# Designing a minibinder against a *Sandaracinus amylolyticus* protein

The target is a pyridoxamine 5'-phosphate oxidase N-terminal domain-containing protein from *Sandaracinus amylolyticus*. The binding site spans several strands and their neighboring loops and helices.

Target sequence: MLSAELVDVLESGPSMLIATRDAQRMPECTRAVGVVVRGPARVTIFVPRAVGARAVANLAVEPRIALTFSRPHDHRTYQLKGTTTAVRDASDDERAIVESYRASFAVALDVVGIPRRVTMRVSTWPAVAIDLDVTDVFEQTPGPAAGARLS

Starting binder, 63 residues: MSDYEKDVEENIILKMVKLIKKLRKKYSPKKTKKIVKKIAKKKGLEFLFRKVKLMGFFPEDDE

Here is the predicted structure of the unmutated complex.
């Protein structure tokens, strides 16, 4: 389900957003600050606890979640949809993932003219970890294939 | 708001989500989608509207 090309973009320090909904289907959208592949259809998403609190709270009533991520220099974009299986505090061992993401994101944005010092101010910790089963993958790179289901 | 947020596509998406939330206070989900789609067309942002739609922000699309 998670192709090598998708994983390359995911690990390149991409711009990342999650989408959740409450019981009335009111949307919430917030930045993700890390993702790790756990298996062929399984990822963990990291979200800052304070700024992400509304989006994360929705998962108790609607476990469906979307993640969109885009590589800044060429706009290569994917969207994942999945079902949340756990919401927990990110562990001390997982802090390195979140910190590595911020460093990679800072490098990726520097390429397009944003100074690294700006990006390194993004709040990443403490974080919530969202474990999910990936159910759908979509192409979202601008162009004729945008919106196509890949798996 | 950081400087990177001003220039990246995610800021436009976040603005669109804020608009959806605001309109949902006044209008049905279906009417909200129509209004947001019309605004996106007017601004040349149809691509981003389709991305936001795929993210599941319009309840009628769950069918």
């Amino acid at each position: 389900m998670l192709s090598a090309e998708l994983v390359d973009v995911l690990e390149s320090g991409p711009s990342m957003l999650i989408a959740t909904r409450d019981a009335q289907r009111m949307p919430e959208c917030t930045r993700a600050v890390g993702v790790v592949v756990r298996g062929p259809a399984r990822v963990t998403i990291f979200v800052p606890r304070a700024v992400g609190a509304r989006a994360v709270a929705n998962l108790a009533v609607e476990p469906r979640i979307a993640l969109t991520f885009s590589r800044p220099h060429d706009h290569r974009t994917y969207q994942l949809k999945g079902t949340t299986t756990a919401v927990r505090d990110a562990s001390d061992d997982e802090r390195a993932i979140v910190e590595s993401y911020r460093a990679s994101f800072a490098v990726a944005l520097d390429v397009v003219g944003i100074p690294r010092r700006v990006t390194m101010r993004v709040s990443t910790w403490p974080a919530v970890a969202i474990d999910l089963d990936v159910t759908d993958v979509f192409e979202q790179t601008p162009g004729p294939a945008a919106g196509a289901r890949l798996s | 708001m950081s400087d990177y947020e001003k220039d990246v596509e995610e800021n436009i998406i976040l603005k669109m989500v804020k608009l959806i939330k605001k309109l949902r206070k006044k209008y049905s989900p279906k009417k909200t989608k129509k209004i947001v789609k019309k605004i996106a067309k007017k601004k040349g942002l149809e691509f981003l509207f389709r991305k936001v739609k795929l993210m599941g922000f319009f309840p009628e699309d769950d069918e």

Nothing here is measured: all structures and effects on binding are computed predictions. Each mutant is made from, and compared with, the best design so far, called the current lead.

## 1. F57Y/E63D

Q: Is F57Y/E63D bad news for binding?

A: No, good news: predicted binding rises sharply. In the binder's tail loop, Tyr57 keeps phenylalanine's contacts with target Ala19 and Pro27, trades Cys29 for Arg21, and adds a hydrogen bond to the Glu28 backbone. Binder Asp63 forms a salt bridge with target Arg149, where glutamate had no steady partner. Either substitution could explain the gain, and both carry forward.

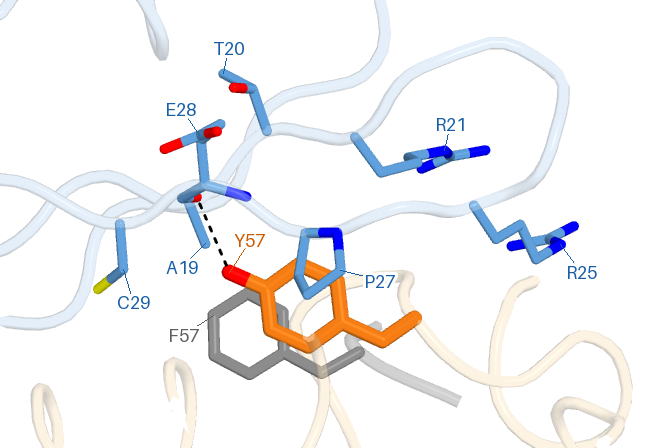
F57Y, with the old side chain gray, the new one orange, and target residues including Ala19, Arg21, Pro27 and Glu28 blue. Here and below, any dashes link polar atoms that lie close in one sampled model; only those that persist from model to model count as bonds in the text.

## 2. Y57M

Q: Is Y57M an improvement or a regression over the current lead?

A: Neither; it is predicted to perform on par, so Tyr57 stays. Methionine packs against target Pro27 and Cys29, giving up Ala19, Arg21 and the Glu28 hydrogen bond. A flexible hydrophobic side chain apparently serves about as well as the ring.

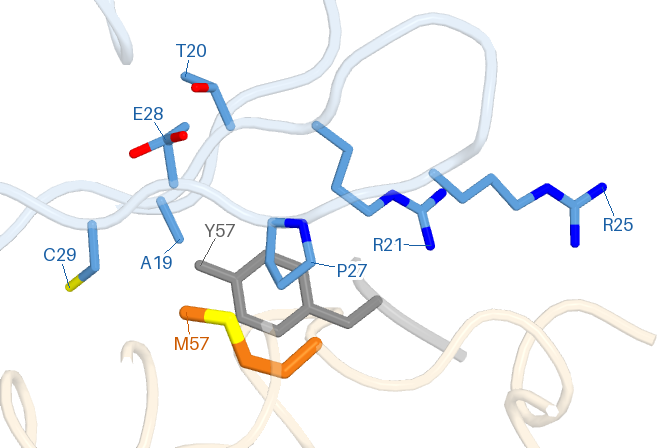
Y57M beside target Ala19, Arg21, Pro27, Glu28 and Cys29.

## 3. I13M

Q: Does I13M weaken the interaction with the target?

A: Yes, the modelled interaction weakens, and Ile13 stays. Both side chains reach from the binder's first helix to target Leu17, so the contacts do not explain the loss. The stiffer, branched isoleucine may simply fit better.

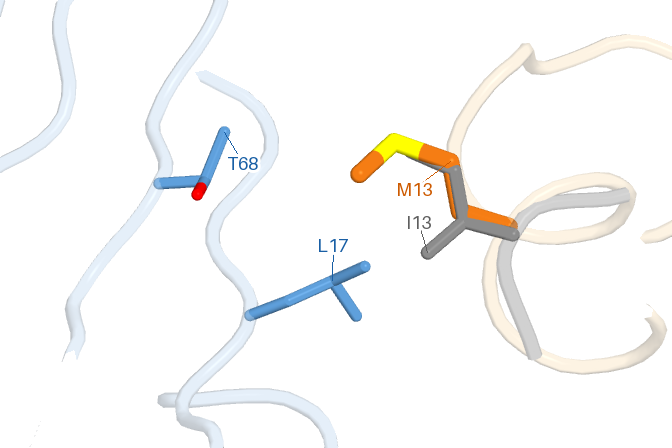
I13M near target Leu17 and Thr68.

## 4. R50M/F58N

Q: Tighter or looser binding after R50M/F58N?

A: Much looser, by prediction, so the pair is dropped. Arg50, in the binder's third helix, makes a backbone hydrogen bond with target Gln140 and rests on Ala146; methionine only grazes them. Binder position 58 has little target contact either way. Losing the hold on Gln140 is a plausible cause, though untested alone.

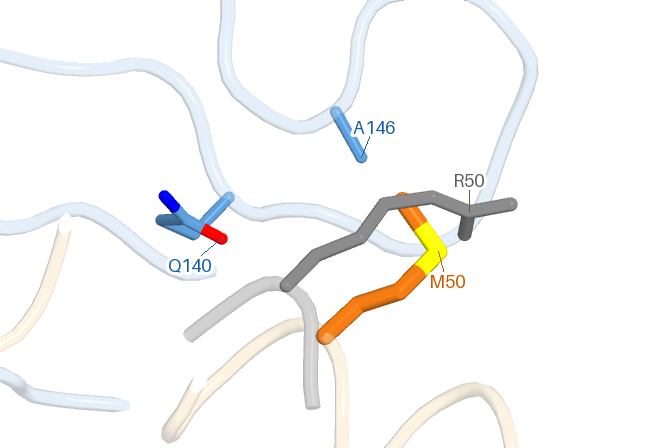
R50M beside target Gln140 and Ala146.

## 5. M55A/P59D

Q: Is the effect of M55A/P59D on affinity positive, negative or null?

A: Strongly negative in the prediction, and the mutant is discarded. In the current lead, third-helix Met55 covers target Ala19 and Cys29, while loop residue Pro59 leans on target Arg25. The mutant cannot be placed reliably, so its contacts are unknown. Alanine may leave a hydrophobic gap.

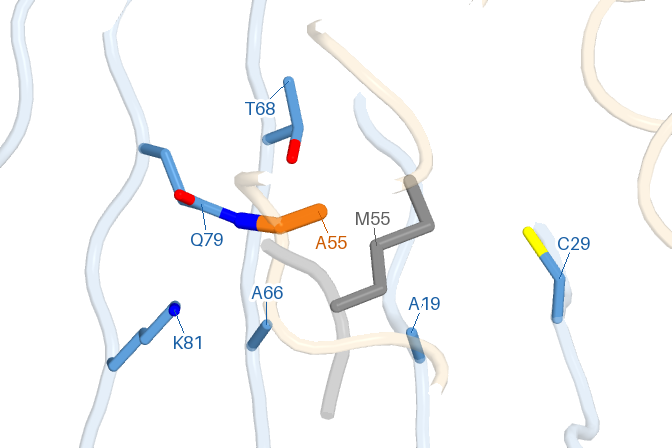
M55A among target Ala19, Cys29, Thr68 and Gln79.

## 6. L54A/Y57F

Q: Does L54A/Y57F spell trouble for binding?

A: Yes, predicted binding suffers badly, and the current lead stands. Shortening third-helix Leu54 removes packing on target Phe138, and its backbone hydrogen bond moves from target Lys81 to Gln79. Binder Phe57 lacks the hydroxyl and loses the bond to target Glu28. Both changes may contribute.

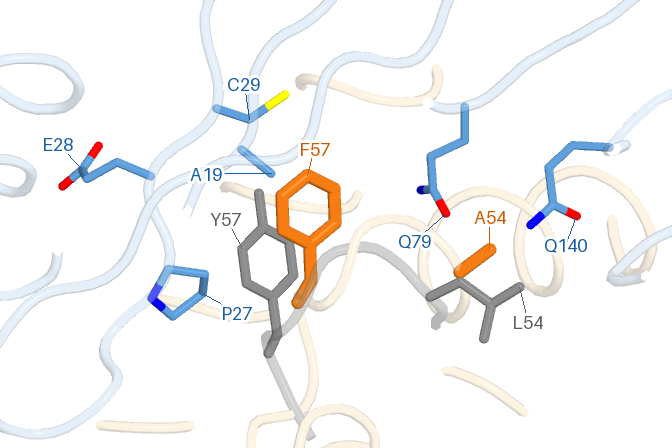
L54A/Y57F near target Ala19, Pro27, Gln79 and Gln140, with the old binder laid onto the new pose.

## 7. K21S

Q: For binding, is K21S a step forward or back?

A: Neither; the prediction is about level, so Lys21 stays. This first-helix lysine forms a salt bridge with target Glu28 but also sits near the positive target Arg54. Serine still touches target Pro27 and removes both attraction and repulsion, which may cancel.

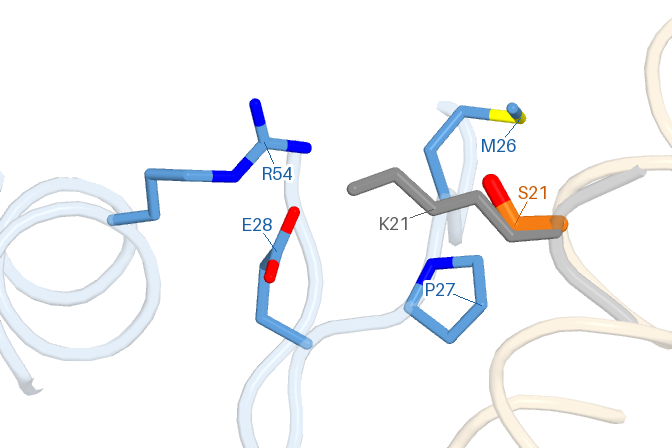
K21S beside target Pro27, Glu28 and Arg54.

## 8. L54D/Y57F

Q: Does L54D/Y57F weaken the interaction?

A: Yes, the computed interaction is far weaker, and neither substitution is kept. Binder Asp54 hydrogen-bonds to target Gln140 and, through backbone, to Gln79 and Lys81, but abandons Phe138. Binder Phe57 again loses the bond to target Glu28. Polar bonds seem a poor replacement for leucine's packing, although Y57F clouds both tests of position 54.

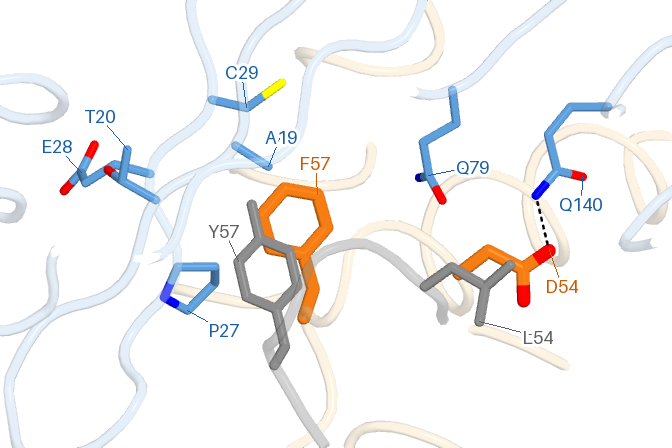
L54D/Y57F near target Ala19, Pro27, Gln79 and Gln140.

## 9. V17Y/P59Y

Q: Is binding tighter or looser with V17Y/P59Y?

A: It is predicted to be far looser, so the current lead holds. Val17, in the binder's first helix, sits on target Pro27 and Cys29. Tyrosine spreads onto Ala19 and Glu28 too, while binder Tyr57 loses target Ala19 and Arg21, suggesting crowding. Binder Tyr59 gives up proline's contact with target Arg25, which may also matter.

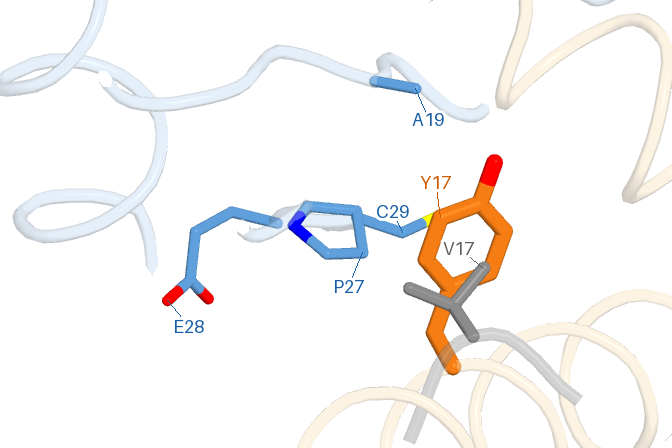
V17Y against target Ala19, Pro27, Glu28 and Cys29.

## 10. N11S/V17E

Q: Is the effect of N11S/V17E on affinity positive, negative or null?

A: Heavily negative, as modelled, and the pair is set aside. No dependable pose emerges. The substitutions replace binder Asn11, which hydrogen-bonds to target Arg31, and put a charge where valine meets target Pro27 and Cys29. Burying that charge is probably costly.

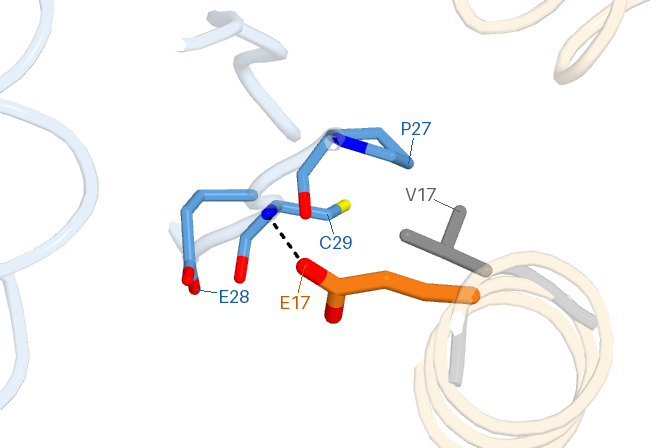
V17E near target Pro27, Glu28 and Cys29.

## 11. K21F/M55N

Q: Is K21F/M55N bad news for binding?

A: Yes, predicted binding falls steeply, and neither substitution survives. The pose is too uncertain to read. Since binder position 21 tolerates serine, suspicion falls on polar asparagine replacing Met55 over target Ala19 and Cys29, but a bulky phenylalanine could also interfere.

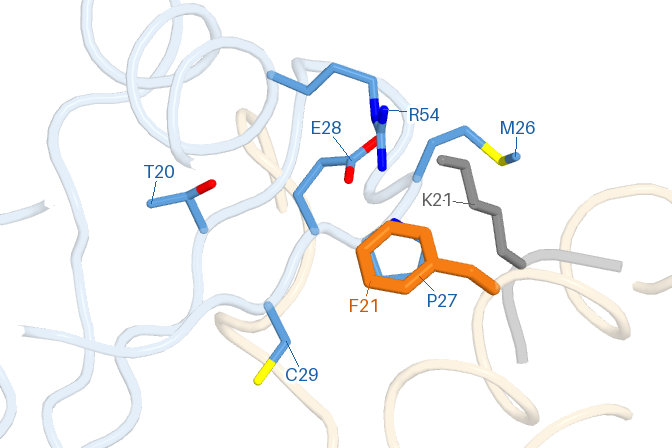
K21F near target Met26, Pro27, Glu28 and Arg54, with the mutant laid onto the earlier design's pose.

## 12. K25Y

Q: Is K25Y an improvement or a regression?

A: A large predicted regression, so Lys25 stays. This first-helix lysine only brushes target Met26, and tyrosine finds no steady partner. Binder Gly56 loses a backbone bond to target Arg25, but that also happens with the neutral Y57M, so the contacts leave the drop unexplained.

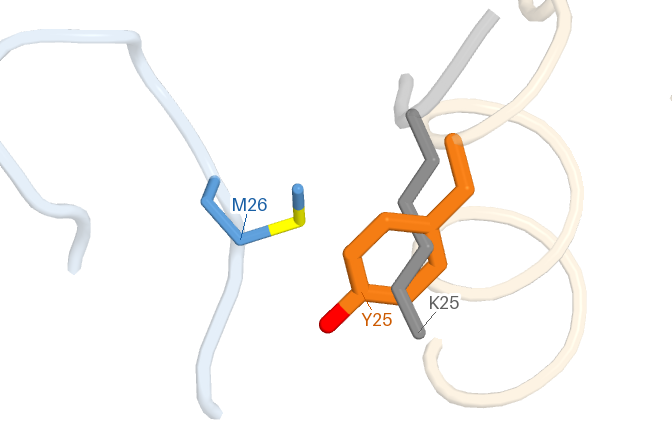
K25Y near target Met26.

## 13. K51I

Q: Does K51I weaken the interaction with the target?

A: No, the modelled interaction tightens, and this mutant becomes the current lead. In the binder's third helix, isoleucine keeps lysine's backbone hydrogen bond to target Gln79 and its packing on Gln140, while letting go of Thr77. Nearby binder Leu54 gains contact with Gln79. A compact, uncharged side chain may settle more easily against these strands.

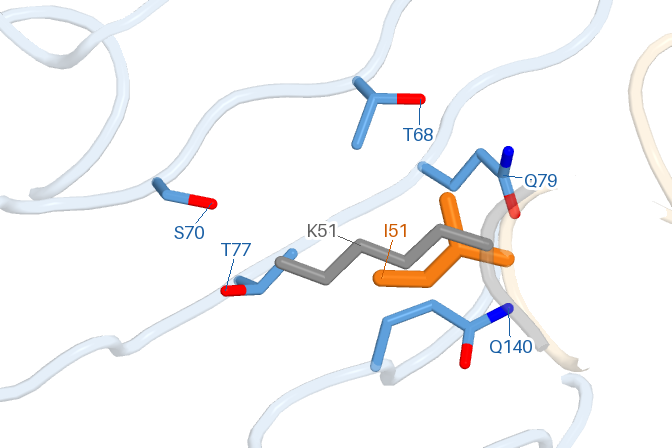
K51I among target Thr68, Thr77, Gln79 and Gln140.

## 14. N11D/G56W

Q: Tighter or looser binding after N11D/G56W?

A: Far looser in the model, and the pair is dropped. Binder Asp11 loses the hydrogen bond that asparagine now makes to target Ser15. Replacing loop residue Gly56, which bonds through backbone to target Arg25, tryptophan covers target Ala19 and Pro27 through Cys29. The pose shifts and binder Tyr57 loses its contacts, suggesting that the new ring displaces it.

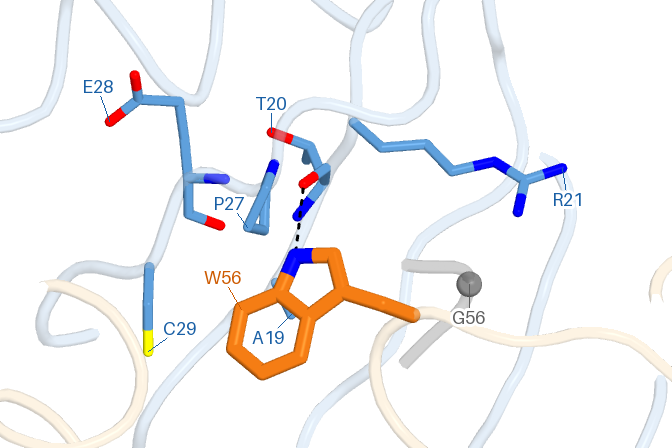
G56W against target Ala19, Arg21, Pro27, Glu28 and Cys29.

## 15. S2Y/V8D

Q: Is the effect of S2Y/V8D on affinity positive, negative or null?

A: Essentially null, by prediction, so the current lead remains. Near the binder's N-terminus, Tyr2 packs on target Ile114 and Val118, whereas serine only skims Arg121. Binder Asp8 loses valine's backbone hydrogen bond to target Arg31. The changes may offset each other, or both may matter little.

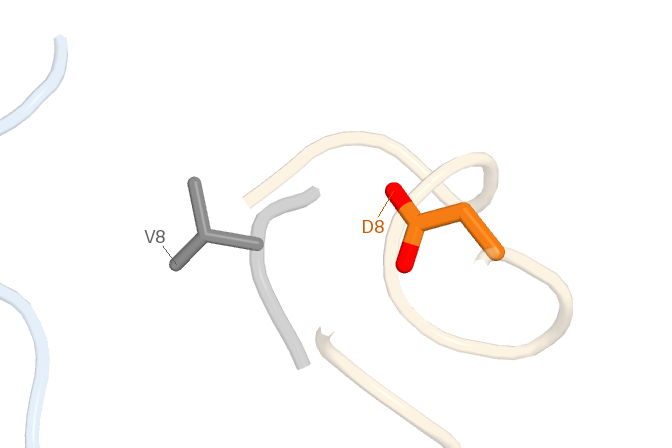
V8D, with the old binder laid onto the new pose and no target residue close enough to draw.

## 16. M55V/Y57E

Q: Does M55V/Y57E spell trouble for binding?

A: Yes, predicted binding drops a long way, and the mutant is discarded. Binder Val55 still touches target Ala19, but Glu57 leaves tyrosine's site at target Arg21, Pro27 and Glu28 for a backbone bond to Lys81. The pose shifts, and binder Leu54 loses target Phe138. A carboxylate probably suits that site poorly, though the shorter valine may share the blame.

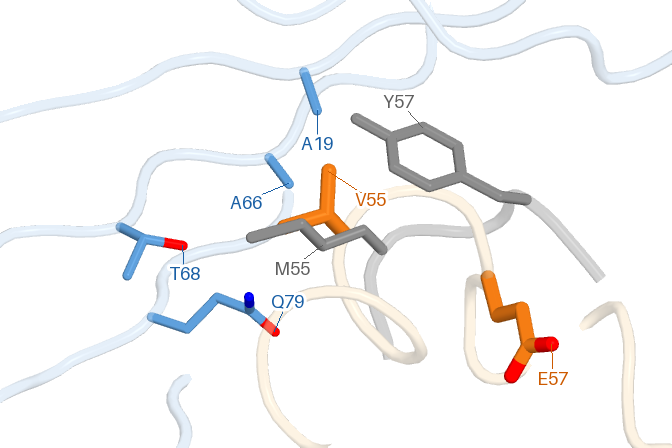
M55V/Y57E near target Ala19, Ala66, Thr68 and Gln79, with the old binder laid onto the new pose.

## 17. K6L/P59D

Q: Is K6L/P59D an improvement or a regression over the current lead?

A: A predicted improvement, and both substitutions are kept. In the binder's N-terminal loop, Leu6 packs on target Leu109, where lysine had no steady contact. Binder Glu10 also regains target Leu17 and its salt bridge with Arg31. Binder Asp59, like proline, only grazes target Arg25, so the new hydrophobic contact is the likelier cause, though it is not isolated.

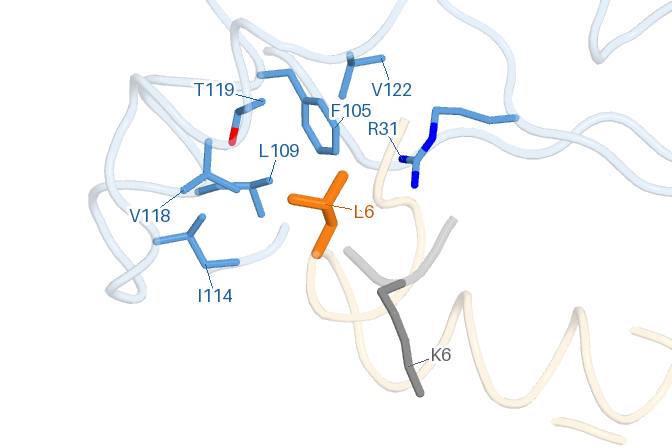
K6L near target Phe105, Leu109, Ile114 and Val118, with the old binder laid onto the new pose.

## What the target wants

The best design carries K6L/K51I/F57Y/P59D/E63D. It is predicted to bind far better than the start, with a confidently modelled interface.

Final sequence: MSDYELDVEENIILKMVKLIKKLRKKYSPKKTKKIVKKIAKKKGLEFLFRIVKLMGYFDEDDD

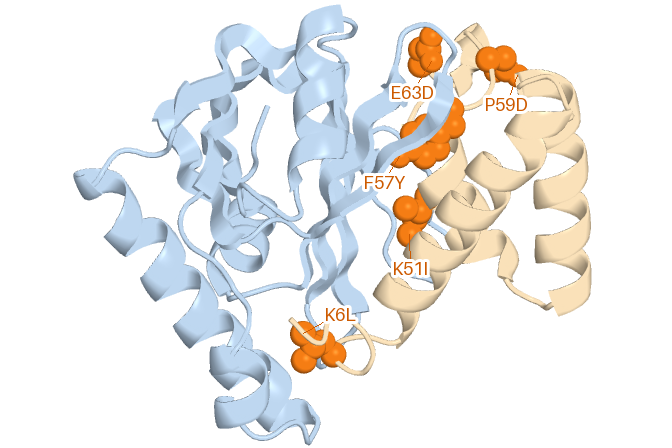
The final complex, with the target pale blue, the binder pale orange, and side chains that differ from the start as orange spheres.

The predictions favor moderately sized hydrophobic side chains along the binder's first helix: Ile13, Leu14, Val17 and Ile20 cover target Leu17, Pro27 and Cys29. Binder Glu10 pairs with target Arg31, and binder Leu6 extends the packing to target Leu109. Binder position 21 can do without its salt bridge.

In the third helix, they favor Arg50 and Ile51 by target Gln140, Leu54 on target Phe138, and Met55 on target Ala19. The tail does well with glycine at 56, tyrosine or methionine at 57 over target Pro27, and Asp63, which ends up paired with target Arg21 and Arg25.

The changes to avoid are shrinking binder positions 54 or 55, placing charges at 17, 54 or 57, and forcing large rings into 17 or 56, although this evidence comes from paired substitutions. I13M and K25Y each lower predicted binding on their own. Extra contacts appear to be of little use when they displace those already in place.